The binder covers a patch of strands, loops and a short helix on a GFA family protein from Alphaproteobacteria.

Target sequence: MSDPIYQGGCLCGQVRWRAGGEPANVRFCHCRLCQRAVGGPFFARAIFLESIFEWSGEVTRWATSPRVDRLSCARCGTPLFAEPKDAPARLGVSLATFDDRNAVQPTAHIWVSEKVAWLALDDGLPRHAQGFAPTSHPTEAPDPC

Starting minibinder, 63 residues: QEYAELVRLAEEGNIDAFAKLLLIAKERKKKGDKRYRRTRRDVKRIYRNLLRTNPDSIRRLLQ

The predicted pose of the binder on its target:
């Protein structure tokens, strides 16, 4: 068993995850689908390459858009992962599910065009109205993730 | 031979070669290919290096 750099899990403990390397990026996403998927004003997530990431336990999988599946604990409902369907294979892991909640730091806000008005941001991080990388193929409503 | 060339190019910092290695890794994992363990090990090593030497390109690739 390799020693993970990061690890975490759901509230009830039946889903556990491990990462054997650094995340490629860590961000707050303010899009409307993220807000509903996690039940909060934003989804804070770390993006891990799939081949350095493992998890166990039973999840429910739901396609919140044509581009992204959301995985939640089948027992307690904790929102855990966002899994983009396009290559390269990767997962967004909820920062709230890290065993060490301060192990990583977000570096940007994305989709602030959908940010709730009642939350004030004052962290000095870059704010992107939409996603990081623009797409020349606008295929859907405001689901960047 | 083709795989080895992609590894060499990715080790030199070629992001497109690394992206192709990620596709191979996904395919080999999906099919239960016995070569997946080696592929995963190569990908992990190269990824760690690219994060150190070209983090912006990796961030864009995996956004």
């Amino acid at each position: 068993m390799s020693d993970p750099i990061y690890q975490g899990g759901c509230l009830c403990g039946q889903v556990r995850w491990r990462a054997g390397g650094e995340p490629a990026n860590v961000r707050f996403c303010h899009c409307r689908l993220c807000q509903r998927a996690v039940g909060g004003p934003f989804f804070a997530r770390a993006i891990f390459l799939e081949s350095i990431f493992e998890w166990s336990g039973e999840v429910t999988r739901w396609a919140t858009s044509p581009r992204v599946d959301r995985l939640s604990c089948a027992r307690c409902g904790t929102p855990l992962f966002a899994e983009p369907k396009d290559a390269p294979a990767r997962l967004g892991v909820s920062l709230a599910t890290f065993d060490d909640r301060n192990a990583v730091q977000p570096t940007a806000h994305i989709w602030v065009s959908e940010k709730v008005a009642w939350l004030a941001l004052d962290d000095g991080l870059p704010r992107h109205a939409q996603g990081f990388a623009p797409t020349s193929h606008p295929t859907e409503a405001p689901d960047p993730c | 031979q083709e795989y080895a060339e992609l590894v060499r190019l990715a080790e030199e910092g070629n992001i497109d070669a690394f992206a192709k290695l990620l596709l191979i890794a996904k395919e080999r994992k999906k099919k239960g290919d016995k070569r997946y363990r080696r592929t995963r090990r190569d990908v992990k090593r190269i990824y760690r290096n690219l994060l150190r030497t070209n983090p912006d390109s990796i961030r864009r690739l995996l956004q």

All structures and outcomes here come from computational predictions of the interface, not from measurements.

## L23M, V43A and L62F

Problem: Binder L23 grazes target A87, V43 grazes target L49 and S51, and L62 rests against target A24, L49, P88 and R90. What do L23M, V43A and L62F do together?

Solution: The variant ranks better and becomes the running best. M23 meets target A87 and P88, A43 still grazes target L49, and F62 newly reaches target I47 and F48. The ring may fill this hydrophobic patch more fully, though no single substitution can take the credit.

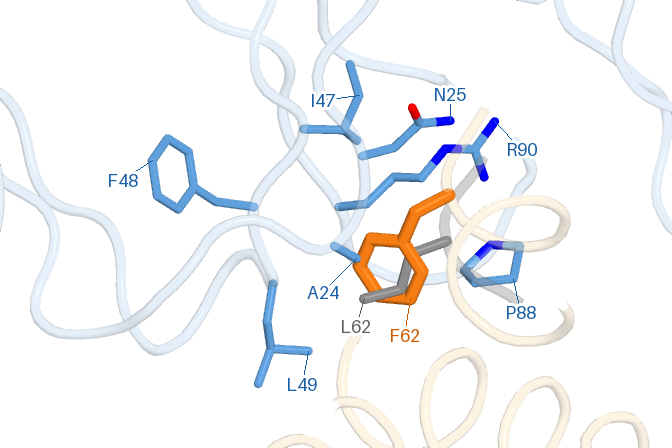
L62F near target I47, F48 and L49, with the old side chain gray, the new one orange and target residues blue. In every panel, a dashed line is a polar contact in that particular model; a bond that most other predictions lack is treated as absent in the text.

## K44Y, R59A and L61F

Problem: Binder K44 touches target S51 and I52, R59 meets target N25 and F132, and L61 brushes target P88 and R90. How do K44Y, R59A and L61F fare?

Solution: They rank far worse than the running best. No reliable pose emerges to show why.

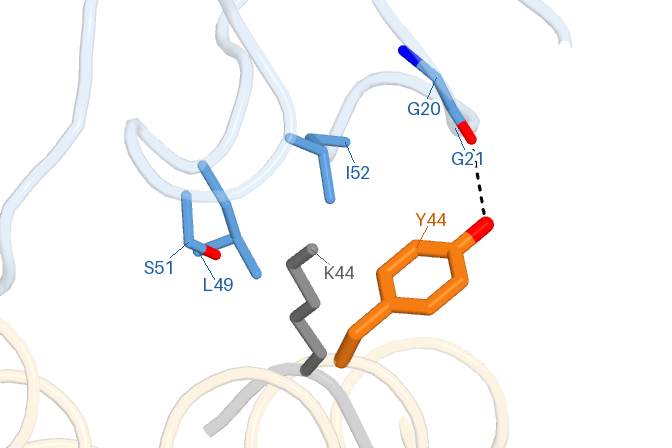
K44Y near target S51 and I52.

## K44M

Problem: Binder K44 lies against target S51 and I52. What does K44M do alone?

Solution: It is computed to be strongly unfavorable. M44 retains only target I52. Methionine is similarly long but neutral, suggesting that lysine's charge matters.

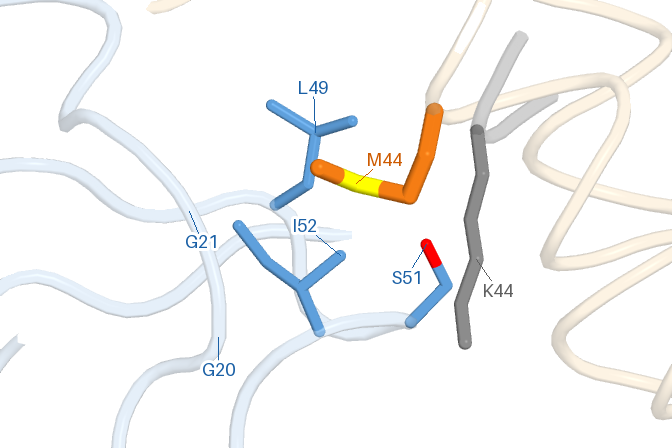
K44M beside target G20, S51 and I52.

## L61H

Problem: Binder L61, in helix 4, only skims target P88 and R90. Does L61H matter?

Solution: This variant ranks far worse. H61 makes no lasting contact, and binder L22 loses target P88. Leucine may provide nonpolar support that histidine cannot.

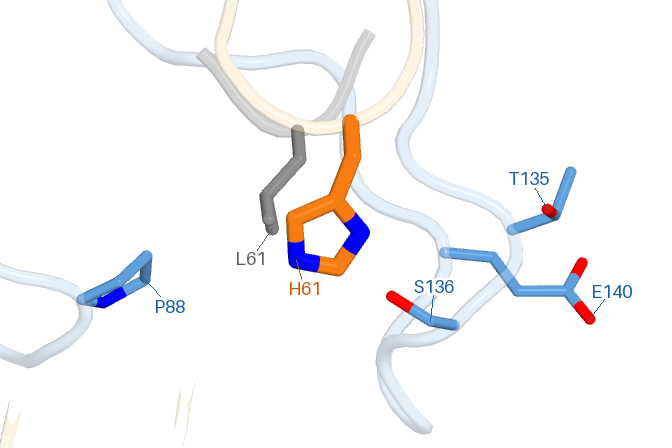
L61H near target P88 and T135.

## K44M, Y47F and Q63I

Problem: Binder K44 touches target S51 and I52, Y47 hydrogen-bonds to the target backbone at E22 and A24, and Q63 bonds to target R27 and F132. What follows from K44M, Y47F and Q63I?

Solution: The combination ranks far worse and yields no dependable pose. All three lose polar groups, but K44M alone could explain the setback.

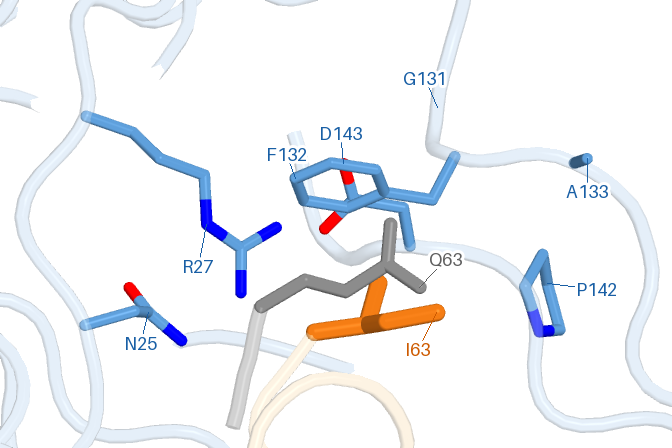
Q63I near target R27 and F132.

## K26T, R60D and F62I

Problem: Binder K26 bonds to the target backbone at P84, K85 and A87, R60 touches target T135, and F62 covers the hydrophobic patch. How do K26T, R60D and F62I compare?

Solution: They are computed to be very unfavorable, and the binder shifts. D60 hydrogen-bonds to target T135, but T26 loses the loop bonds and I62 misses target I47, F48 and R90. Shorter side chains may lack the necessary reach.

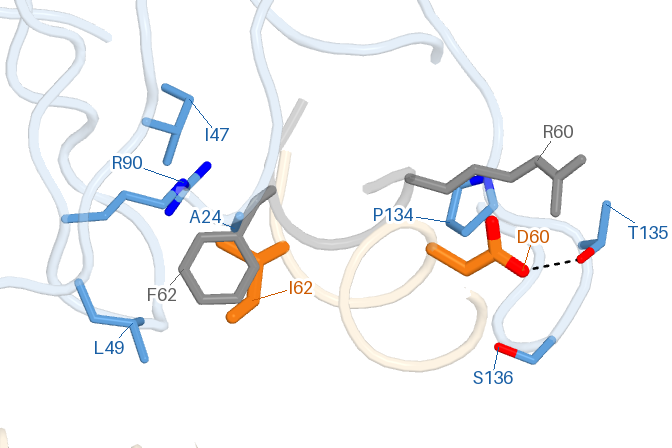
F62I and R60D near target I47, L49 and T135.

## R40A

Problem: Binder R40, in helix 3, leans on target S51. What happens with R40A?

Solution: The ranking hardly moves, and the running best stays. A40 only grazes target S51, so that contact seems dispensable.

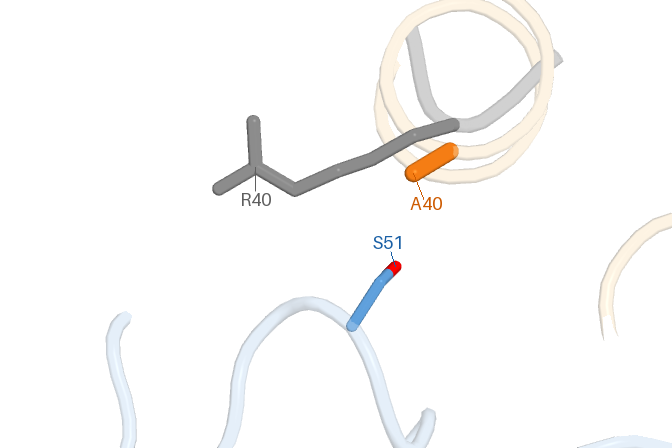
R40A beside target S51.

## D16N, A43P and K44E

Problem: Binder D16 brushes target S136 and H137, A43 skims target L49, and K44 meets target S51 and I52. What about D16N, A43P and K44E?

Solution: Together they rank far worse. E44 hydrogen-bonds to target S51, while N16 and P43 lack steady contacts. Proline may disturb helix 3, and the charge reversal may add a cost.

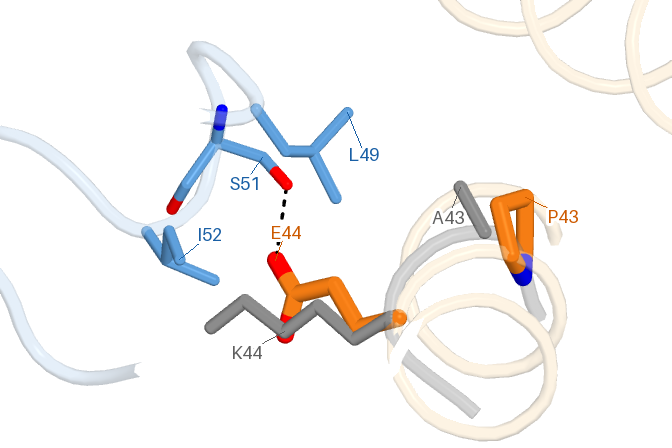
K44E and A43P near target L49, S51 and I52.

## R60K, L61Y and Q63H

Problem: Binder R60 touches target T135, L61 grazes target P88 and R90, and Q63 bonds to target R27 and F132. How do R60K, L61Y and Q63H rank?

Solution: The variant ranks far worse. Y61 settles against target P88, but K60 leaves target T135 and H63 loses the hydrogen bond to target F132. Those losses may outweigh the added packing.

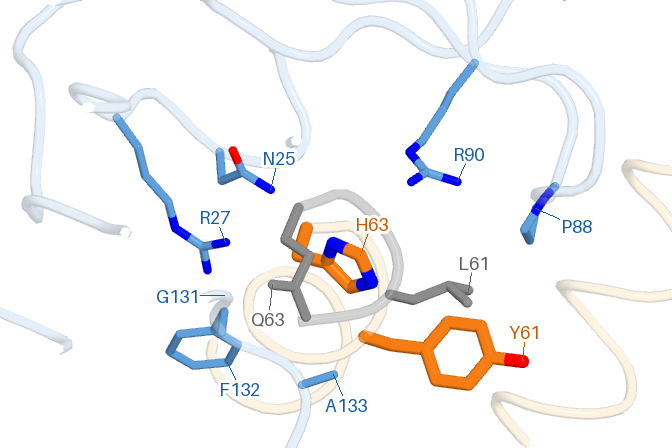
Q63H and L61Y near target P88, R90 and F132.

## R60E

Problem: Binder R60 rests on target T135. What does reversing its charge with R60E do?

Solution: The substitution is computed to be strongly unfavorable. E60 hydrogen-bonds to target T135, but binder R59 loses its bond to target N25 and its contact with target F132. An acid here may unsettle how helix 4 sits.

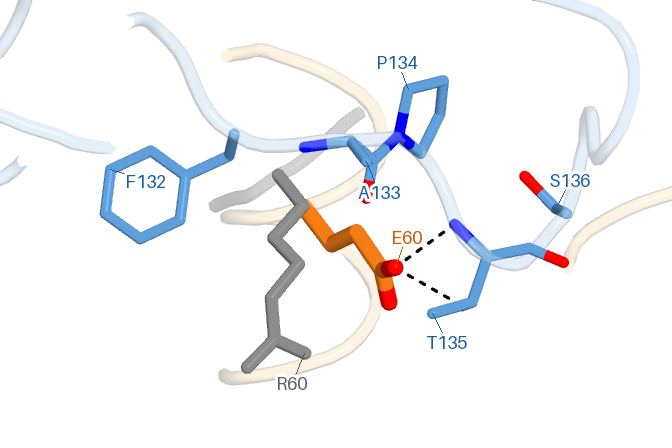
R60E beside target F132 and T135.

## E12Q

Problem: Binder E12, in helix 1, has no persistent target contact. Does E12Q change anything?

Solution: It ranks about the same and is not kept. Q12 also stays clear of the target, which probably explains the result.

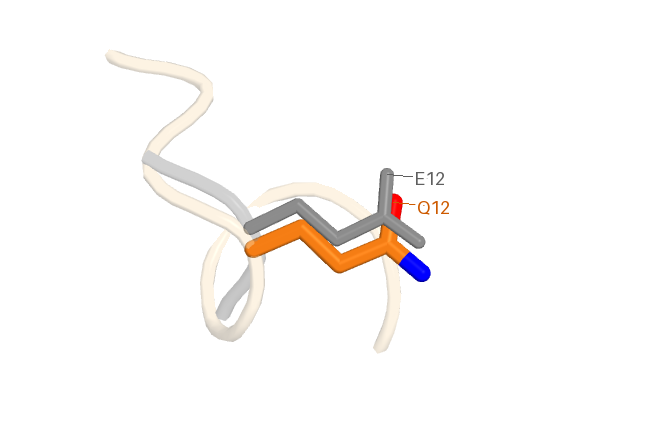
E12Q, with no target residue close enough to draw.

## I15Y

Problem: Binder I15, in helix 2, also lacks a steady target partner. What does I15Y bring?

Solution: This variant ranks far worse. Y15 gains packing and a backbone hydrogen bond with target H137, so the contacts do not explain the result.

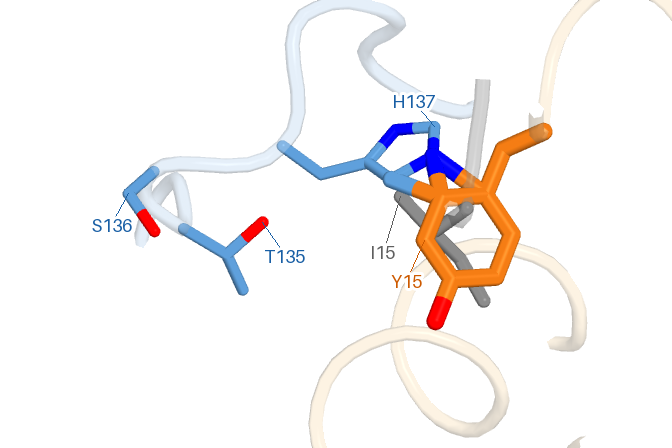
I15Y near target S136 and H137.

## L22T

Problem: Binder L22, in helix 2, sits against target L49 and P88. How does L22T fare?

Solution: It ranks better and joins the running best. T22 keeps both contacts, touches target A89 and hydrogen-bonds to its backbone, while binder K26 gains a salt bridge with target E83. A small polar side chain probably fits this loop more closely.

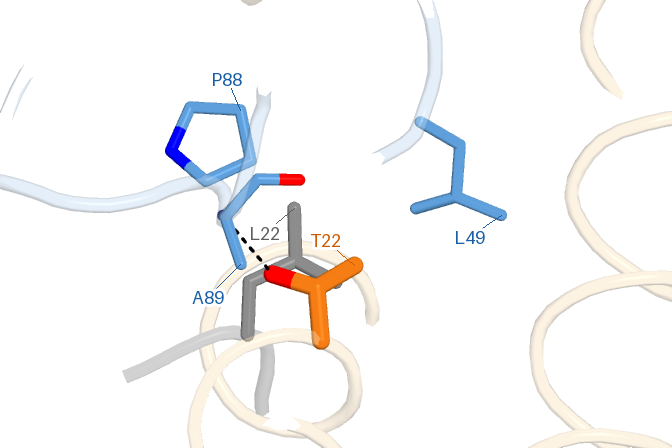
L22T beside target L49, P88 and A89.

## D16S, R40P and F62M

Problem: Binder D16 now hydrogen-bonds to target S136, R40 touches target S51, and F62 covers the hydrophobic patch. What comes of D16S, R40P and F62M?

Solution: The set is computed to be very unfavorable. S16 loses its bond, P40 only brushes target S51, and M62 misses target F48. Lost contacts and a proline within a helix could both contribute.

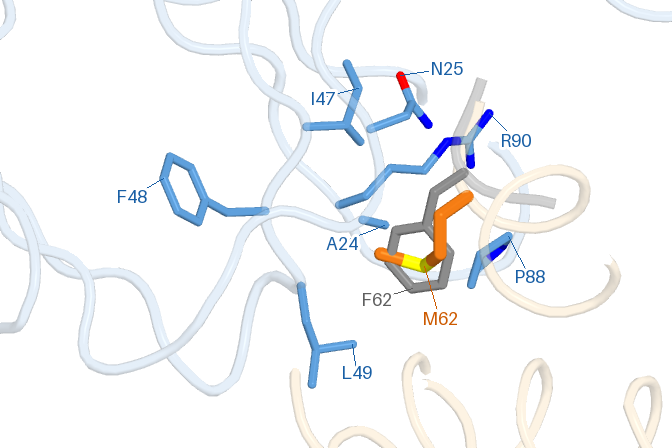
F62M near target I47, F48 and L49.

## D16A, F18V and R60K

Problem: Binder D16 bonds to target S136, F18 skims target L49, and R60 now touches target A133. What is the effect of D16A, F18V and R60K?

Solution: They rank far worse. Without a trustworthy pose, the cause remains unclear.

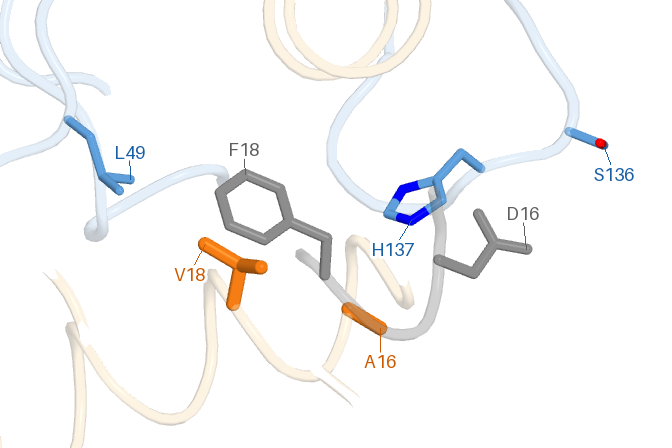
D16A and F18V near target L49, S136 and H137.

## R59A

Problem: Binder R59 lies against target N25 and bonds to it through its own backbone. What does R59A do alone?

Solution: The ranking is essentially unchanged, so arginine stays. The A59 backbone bonds to target N25 and R27, suggesting that the main chain does the work here.

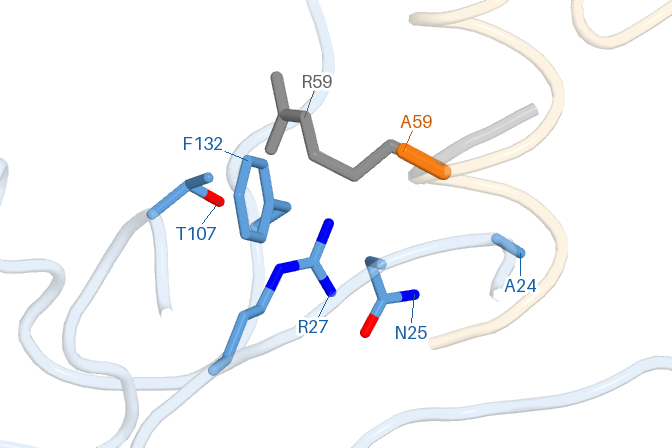
R59A beside target N25 and R27.

## L51Y

Problem: Binder L51, in helix 3, touches target A24. How does L51Y compare?

Solution: It ranks about level and is not adopted. Y51 meets target E22 instead, apparently an even trade.

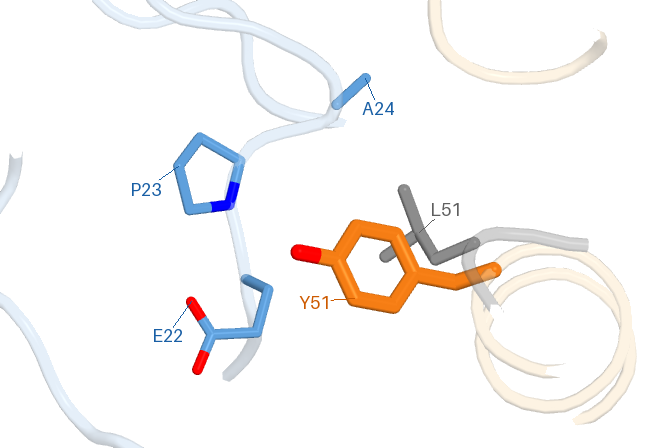
L51Y near target E22, P23 and A24.

## What this target wants

The overall best carries L22T, L23M, V43A and L62F. It ranks far better than the start, with a confidently predicted interface.

Final sequence: QEYAELVRLAEEGNIDAFAKLTMIAKERKKKGDKRYRRTRRDAKRIYRNLLRTNPDSIRRLFQ

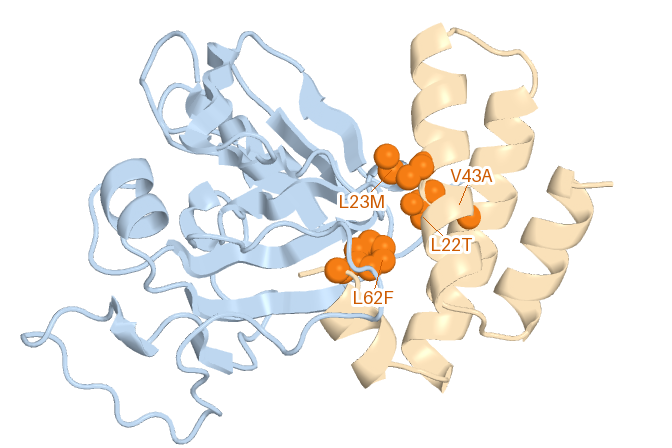
The final complex, with the target pale blue, the binder pale orange and substituted side chains as orange spheres.

The predictions favor a hydrophobic center with polar contacts around it. Binder F62 spreads its ring over target A24, I47, F48 and L49, although its contribution is never isolated. Binder Y47 adds aromatic packing and hydrogen bonds to the target backbone. The clearest single gain is small, polar T22 against target P88 and A89.

Around this center, the predictions favor lysine at binder position 44, which pairs with target D3 in the final model, leucine at 61 and arginine at 60. Binder K26 and Q63 supply further polar contacts, though neither is varied alone. Binder positions 12, 40, 51 and 59 each tolerate the single substitution tried.

The computed results argue against methionine at binder position 44, glutamate at 60, histidine at 61 and tyrosine at 15. Less directly, they also discourage proline in helix 3 and removing the ring at 62.